# A nanobody against a helical face of a YlbF family regulator

A helical surface that mixes tyrosines and aliphatic side chains with asparagines and charged groups poses a problem of balance. A partner must cover the nonpolar patches while compensating the polar groups for the water they lose. The target in this study, a YlbF family regulator, presented such a surface to a nanobody.

Target sequence: MNVMELAAELGKMIKADPRIEELNRARAAYEADKELQAAVNEYNAQSEALNQEYRKDTPDQEFLKLIEERIHALYKQISMNVNMVALNAAQDAVNSFMNEVNGEITYQITGERPCTHDCSTCSGCEH

Starting nanobody: QVQLQESGGGLVQAGGSLRLSCAASGNIDYLHIMGWYRQAPGKEREFVAAINFLGGTDYADSVKGRFTISRDNAKNTVYLQMNSLKPEDTAVYYCASLSPDYWGQGTQVTVSS

Predicted starting complex, target first:
């Protein structure tokens, strides 16, 4: 089995992992939540409006304050949404899992692991 | 109340790449919009790229397709990946927060032909 065939098998196993399946479910729920999507779309539009005002020769400071207040309110609404919370948690789980996979690959190439424990037991610990 | 520290500048040949980093420290709540500006000698500071806390981006036309802005909210760090660099990209690059208004000290990028 060559390295590319092994990479393909690894990809299939990762795709079947429960963390990946939960991420897929959470993304679908996120995309289907119309109220959340509207809030995200407005957050992005208000961010652009803020950037455009900052680029003016004489930005209107009261307008900047109003945009900033709206951005903060939208972020609070978005961050409290149950589908957003689930998506963030699922993404965090997948990121942690992929870091472990990448750490093992690096270990097999170099003989050293990224330190994830007390420094007393790790040769590669930088803390 | 917020300090922005740029790093990653340097000398690179035309066609090359650099990655700039901007680490934010201090009271950093609500840095919703962060970005990069640049200033070449004898010219006014110009917008390069901006990114919001949800990952929405905006770019100057002159860098679109070549530069990519990103952020790591857990590290309070913003990155600018600069590819296909041209001598015209030579400037001091400044990290900025756009609301509230904070600026870094700048990092020199020099692109030789």
């Amino acid at each position: 089995m060559n390295v590319m065939e092994l990479a393909a098998e690894l990809g299939k196993m990762i795709k079947a992992d429960p963390r990946i399946e939960e991420l897929n479910r959470a993304r679908a729920a996120y995309e289907a939540d119309k109220e959340l999507q509207a809030a995200v779309n407005e957050y992005n539009a208000q961010s652009e409006a803020l950037n455009q005002e900052y680029r003016k020769d004489t930005p209107d400071q009261e307008f900047l304050k109003l945009i900033e207040e709206r951005i903060h309110a939208l972020y609070k609404q978005i961050s409290m949404n149950v589908n957003m919370v689930a998506l963030n948690a699922a993404q965090d789980a997948v990121n942690s899992f992929m870091n472990e996979v990448n750490g093992e690959i690096t270990y097999q190439i170099t003989g050293e692991r990224p330190c994830t424990h007390d420094c007393s037991t790790c040769s590669g610990c930088e803390h | 109340q917020v300090q922005l520290q740029e790093s990653g500048g340097g000398l690179v040949q035309a066609g090359g790449s650099l990655r700039l980093s901007c680490a934010a420290s201090g009271n950093i709540d609500y840095l919703h919009i962060m970005g990069w500006y640049r200033q070449a000698p004898g010219k006014e500071r110009e917008f390069v790229a901006a990114i919001n806390f949800l990952g929405g981006t905006d770019y100057a036309d002159s860098v679109k397709g070549r530069f990519t802005i990103s952020r790591d909210n857990a590290k309070n760090t913003v990155y600018l990946q600069m590819n296909s660099l041209k001598p015209e990209d030579t400037a001091v690059y400044y990290c900025a927060s756009l609301s509230p208004d904070y600026w870094g000290q700048g990092t020199q990028v020099t692109v030789s032909s």

All structures and binding effects described here came from computational prediction, and none was measured in a laboratory. Residues are numbered sequentially along each chain, without an antibody numbering scheme. Each design was made from, and compared with, the best one so far, called the parent.

## 1. N52Q

With N52Q in CDR2, predicted affinity fell sharply. Asn52 had packed against the target's Tyr43 and Ser47 and hydrogen-bonded to Asn44 and Ser47. Glutamine carries the same amide one carbon farther out, perhaps too far for those partners, though the variant could not be placed reliably.

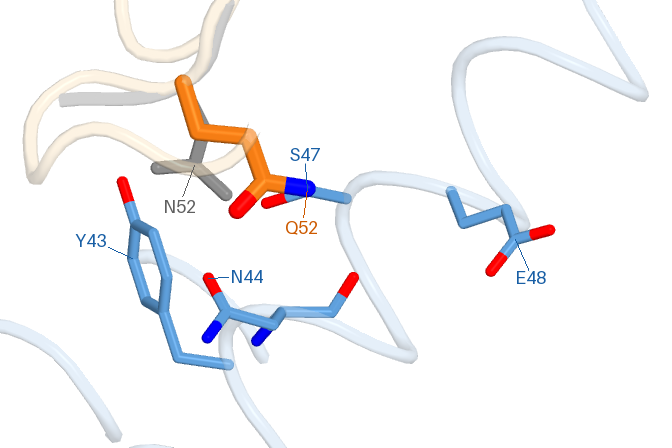
N52Q overlaid on the parent's pose, with the old side chain gray, the new one orange, and target Tyr43, Asn44, Ser47 and Glu48 blue. Throughout, dashed lines are the polar contacts of just the one model drawn; the text goes by what most predictions agree on, which may be fewer bonds.

## 2. L54W

The CDR2 change L54W was predicted to diminish binding. Leu54 had rested on the target's Tyr43, and tryptophan additionally reached Tyr75, Ile78 and Met84. Elsewhere, the binder's Phe53 gained packing on Tyr43 while Ser99 lost its packing on Glu68. The bulky ring may have disturbed the overall fit.

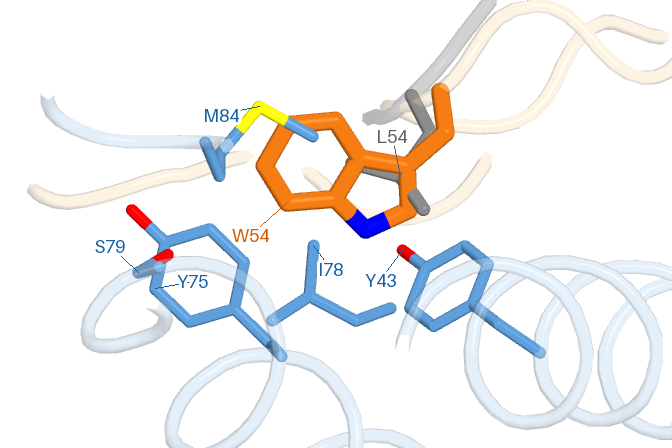
L54W with target Tyr43, Tyr75, Ile78 and Met84.

## 3. N52S and P100W

Combining N52S in CDR2 with P100W in CDR3 brought a large predicted loss and no dependable pose. Serine may have been too short to replace the asparagine's hydrogen bonds, while tryptophan added bulk where proline had only grazed the target's Tyr54 and Glu68. Either change could have been responsible.

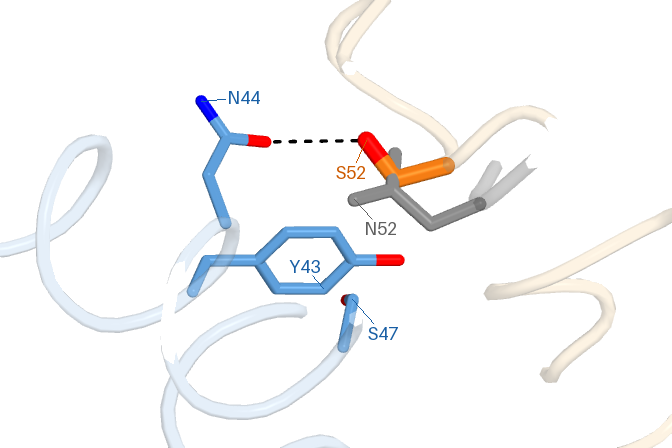
N52S with target Tyr43, Asn44 and Ser47.

## 4. L98S

Computed binding went down with L98S in CDR3. Leu98 had packed against the target's Asn51 and Tyr54, with a backbone hydrogen bond to the latter. The variant's placement was uncertain, but a small polar side chain would probably have left the tyrosine poorly covered.

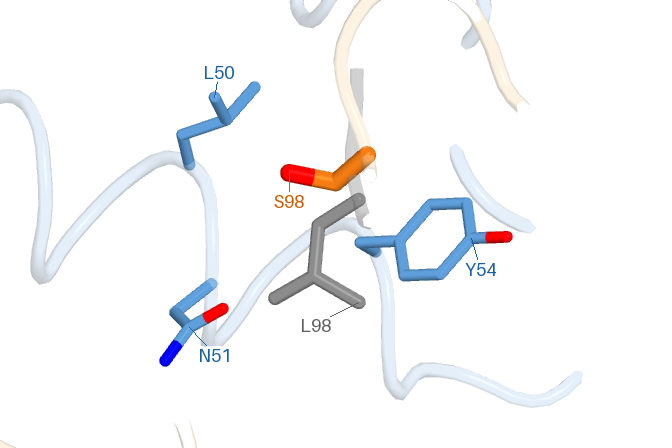
L98S with target Leu50, Asn51 and Tyr54.

## 5. S99N and D101I

Together, the CDR3 changes S99N and D101I were predicted to impair binding severely. Ser99 had hydrogen-bonded to the target's Glu68, and Asp101 had lain against Tyr54. No trustworthy complex emerged to show which replacement mattered.

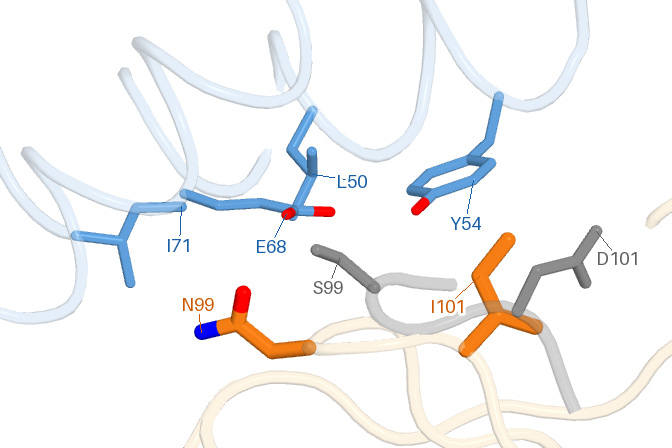
S99N and D101I with target Leu50, Tyr54, Glu68 and Ile71.

## 6. D58E

D58E in CDR2 left predicted affinity essentially unchanged, and the parent was retained. Like aspartate, glutamate hydrogen-bonded to the target's Asn51. The longer side chain also formed a salt bridge with Arg55 but approached the negative Glu48, so attraction and repulsion may have cancelled.

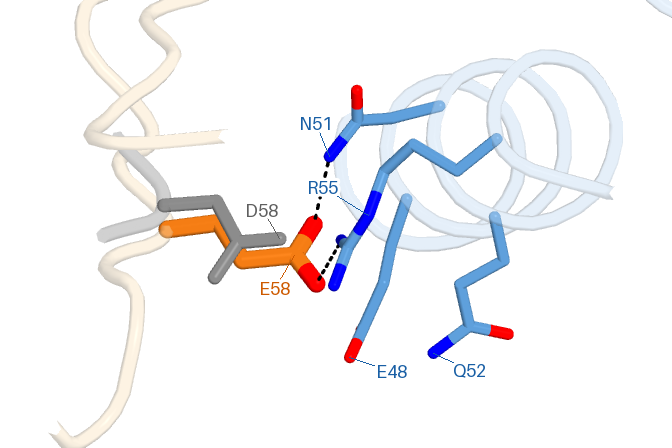
D58E with target Glu48, Asn51 and Arg55.

## 7. Y30R

Predicted affinity rose with Y30R in CDR1. Tyrosine had packed on the target's His72. Arginine kept that contact and added a salt bridge to Glu68, while the binder's His32 gained a hydrogen bond to His72. A long, positively charged side chain apparently suited this acidic spot, and the design became the parent.

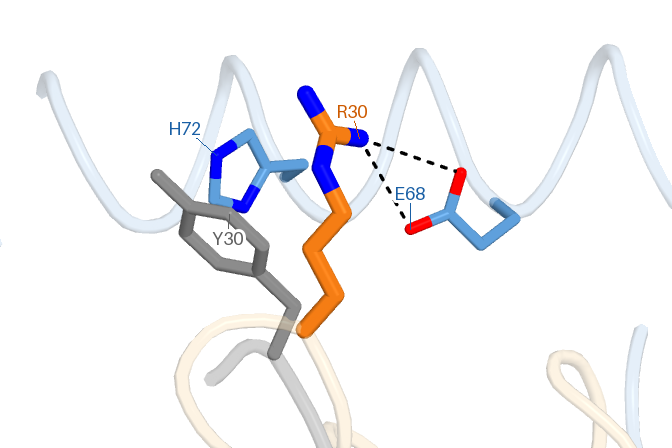
Y30R with target Glu68 and His72.

## 8. F53L and L54K

With F53L and L54K in CDR2, computed binding went down steeply. Phe53 had packed on the target's Tyr75 and made a backbone hydrogen bond to Tyr43. In the new parent, Leu54 sat among Val40, Tyr43, Tyr75 and Ile78. Burying a charge there would be costly, but the pose was unresolved and losing the aromatic ring might also have contributed.

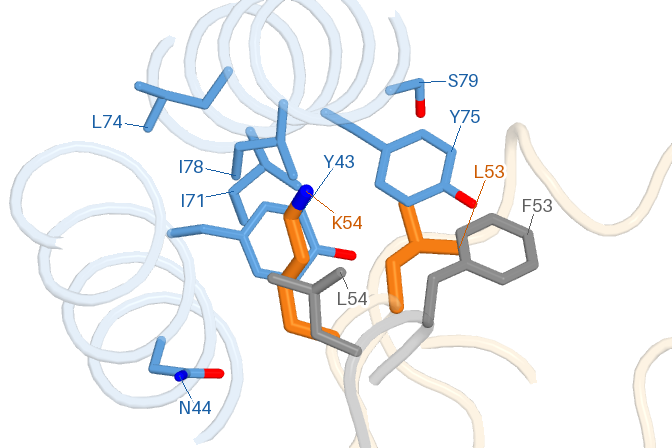
L54K and F53L overlaid on the parent's pose, near target Tyr43, Tyr75 and Ile78.

## 9. F53Y and S99R

F53Y in CDR2, paired with S99R in CDR3, produced a predicted loss. Tyr53 still packed on the target's Tyr75 but lacked the backbone hydrogen bond to Tyr43. Where Ser99 now touched only Leu50, arginine also reached Leu64 and formed a salt bridge with Glu68. However, the binder's Arg30 lost its own bridge to Glu68, and Leu54 left Ile78. The arginines may have competed, although neither change was tested alone.

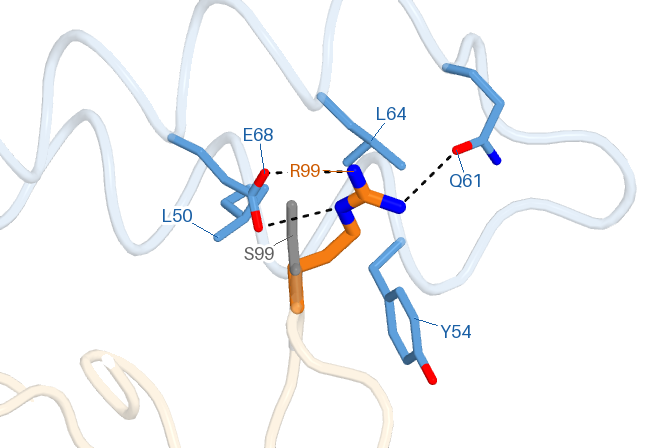
S99R with target Leu50, Leu64 and Glu68.

## 10. S99V

S99V in CDR3 was predicted to boost binding. Valine extended serine's packing on the target's Leu50 to Leu64 and Glu68, and the binder's Leu98 also settled against Leu50. A compact nonpolar group plausibly filled this space without competing for the glutamate's charge. The change was carried forward.

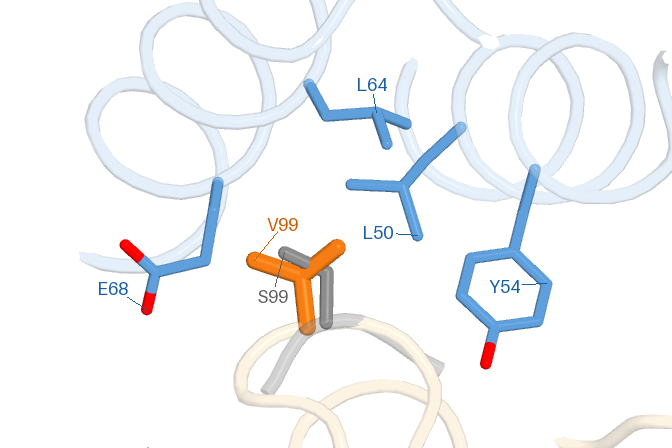
S99V with target Leu50, Leu64 and Glu68.

## 11. I33T and A50G

Predicted affinity fell far below the parent's with I33T in CDR1 and A50G in CDR2. Ile33 had packed on the target's Ser47 and Leu50, whereas Ala50 had just brushed Asn51. Both changes removed nonpolar bulk, and glycine may have loosened the backbone, but there was no credible pose to distinguish these explanations.

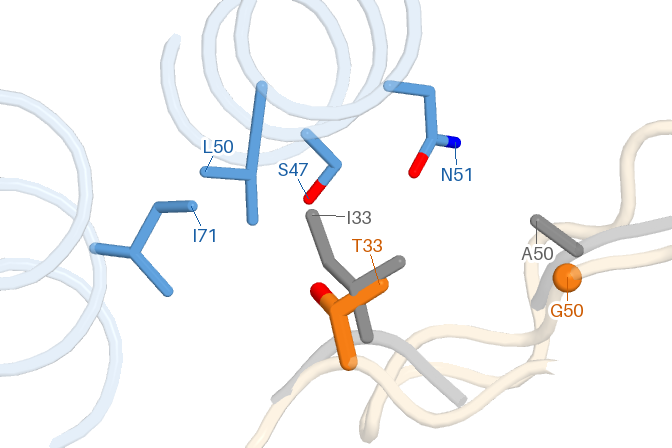
I33T and A50G with target Ser47, Leu50 and Asn51.

## 12. D29E

After D29E in CDR1, computed binding held about level, and the change was not kept. Both acids made only glancing contact with the target's His72, consistent with a position at the rim of the interface.

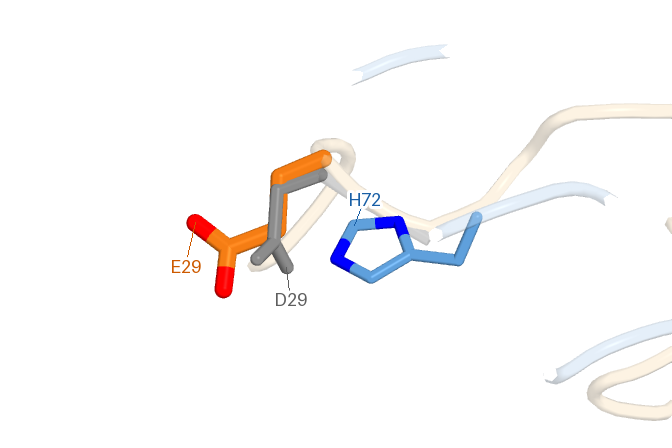
D29E with target His72.

## 13. S97F

S97F in CDR3 was predicted to impair binding. Serine had scarcely reached the target's Tyr54, and phenylalanine found no stable partner on the target. The binder's Leu54 also lost its packing on Tyr75, hinting at an indirect effect that the local contacts did not explain.

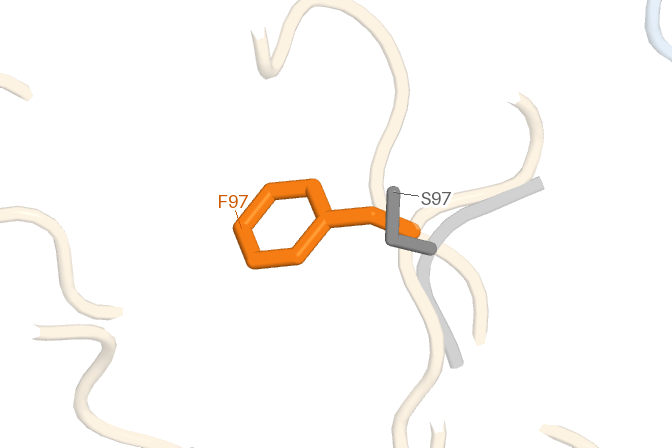
S97F, with no target residue close enough to be drawn.

## 14. G56Y and D58A

The CDR2 pair G56Y and D58A gave a predicted gain. Glycine had hardly met the target's Asn44, whereas tyrosine packed on both Asn44 and Glu48. Alanine gave up the hydrogen bond to Asn51 and a salt bridge that Asp58 made with Arg55 in this parent. The binder's His32 gained packing on Tyr43. Broader coverage, removal of an acid near Glu48, or both could explain the result. This design became the parent.

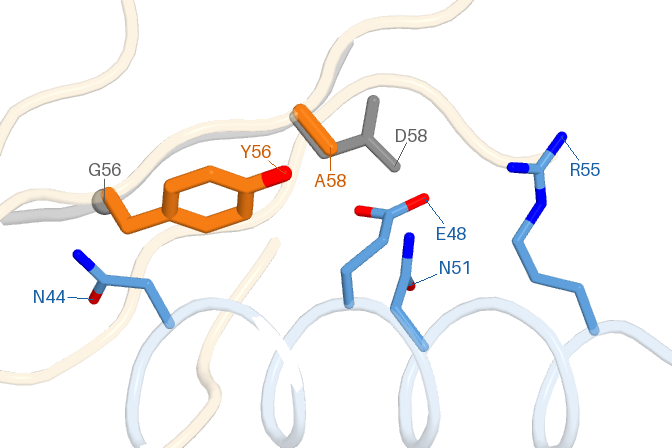
G56Y and D58A with target Asn44, Glu48, Asn51 and Arg55.

## 15. L54S

On its own, L54S in CDR2 was predicted to diminish binding greatly. Leucine had nestled among the target's Val40, Tyr43, Tyr75 and Ile78, and the serine variant had no well-defined placement. Taken with the tryptophan and lysine designs, this suggested a site suited to a medium-sized hydrophobic group.

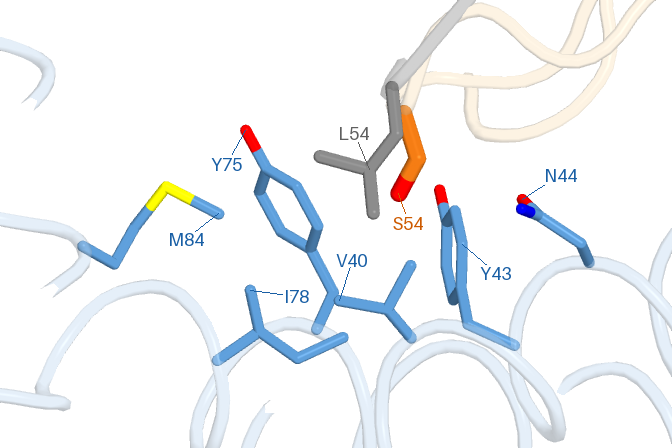
L54S overlaid on the parent's pose, near target Val40, Tyr43, Tyr75 and Ile78.

## 16. Y56H and L98Y

Computed binding went down when Y56H in CDR2 accompanied L98Y in CDR3. His56 kept contact with the target's Asn44 but not Glu48. Tyr98 still packed on Asn51 and Tyr54 and added a hydrogen bond to Asn51, but lost Leu50. The binder's Leu54 also slipped off Tyr75. The combined loss of packing probably outweighed the new bond.

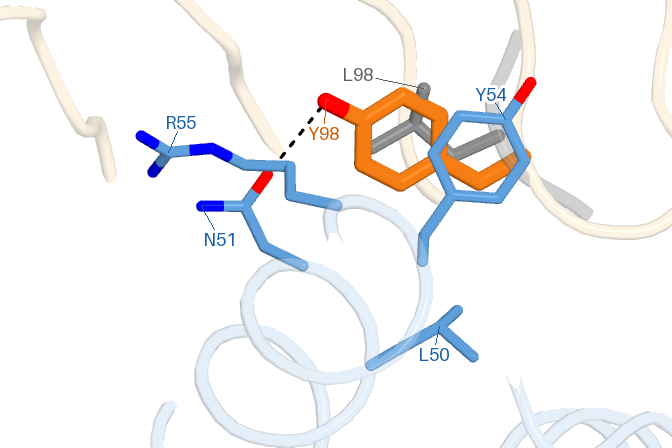
L98Y with target Leu50, Asn51 and Tyr54.

## 17. H32N and Y56N

H32N in CDR1 with Y56N in CDR2 caused a large predicted loss. His32 had hydrogen-bonded to and packed on the target's Tyr43 and His72, but asparagine retained only the packing on Ile71 and Tyr75. Asn56 touched Asn44 without reaching Glu48. The nanobody shifted: its Phe53 gained contact with Tyr43, while its Tyr37, Leu54 and Leu98 left the target's Tyr54, Tyr75 and Asn51, respectively. Either ring, or both, may have helped hold the original orientation.

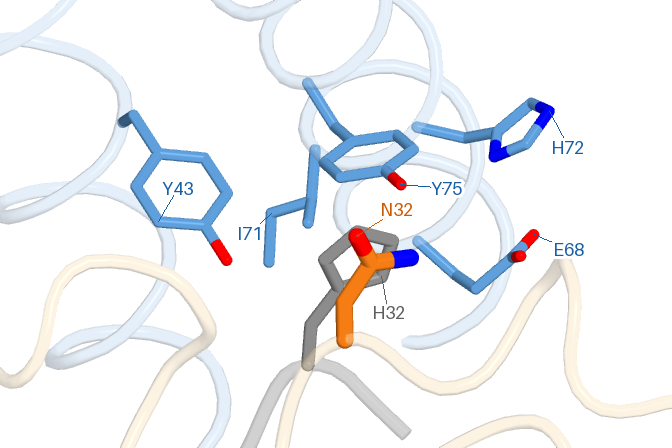
H32N with target Tyr43, Ile71, His72 and Tyr75.

## What the predictions favored

Design 14, carrying Y30R, G56Y, D58A and S99V, was the best overall. Its predicted affinity was far above that of the starting nanobody, and its interface was modelled with confidence.

Final nanobody: QVQLQESGGGLVQAGGSLRLSCAASGNIDRLHIMGWYRQAPGKEREFVAAINFLGYTAYADSVKGRFTISRDNAKNTVYLQMNSLKPEDTAVYYCASLVPDYWGQGTQVTVSS

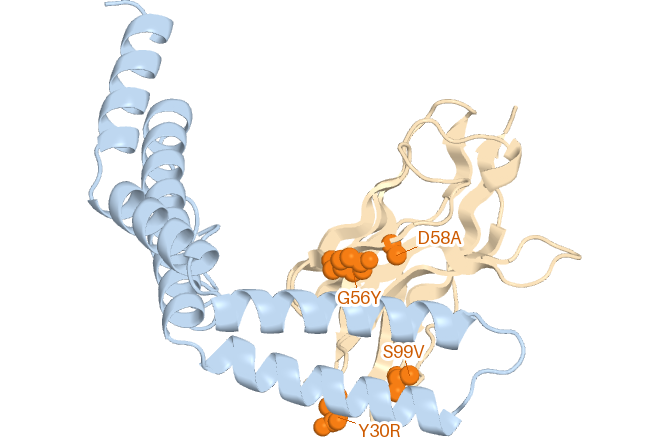
The final complex, with the target pale blue, the binder pale orange, and side chains that differ from the start shown as orange spheres.

The predictions favored medium-sized aliphatic side chains on the nonpolar patches: binder Leu54 among the target's Val40, Tyr43, Tyr75 and Ile78, Leu98 against Leu50 and Tyr54, and Val99 beside Leu50 and Leu64. Among polar groups, they favored the short amide of Asn52 at the target's Asn44 and Ser47, and a positive Arg30 facing Glu68.

Support for the binder's His32, Ile33, Phe53 and Tyr56 with Ala58 came only from paired changes. The framework residues Tyr37 and Trp103 on the target's Tyr54, and Phe47 on Asn51 and Arg55, went untested.

The models argued against resizing Asn52, shrinking or enlarging Leu54, putting serine at 98 or adding bulk at 97. More tentatively, they disfavored a charge at 54 and a second arginine near the target's Glu68. Extra contacts tended to bring a predicted gain when the surrounding packing survived.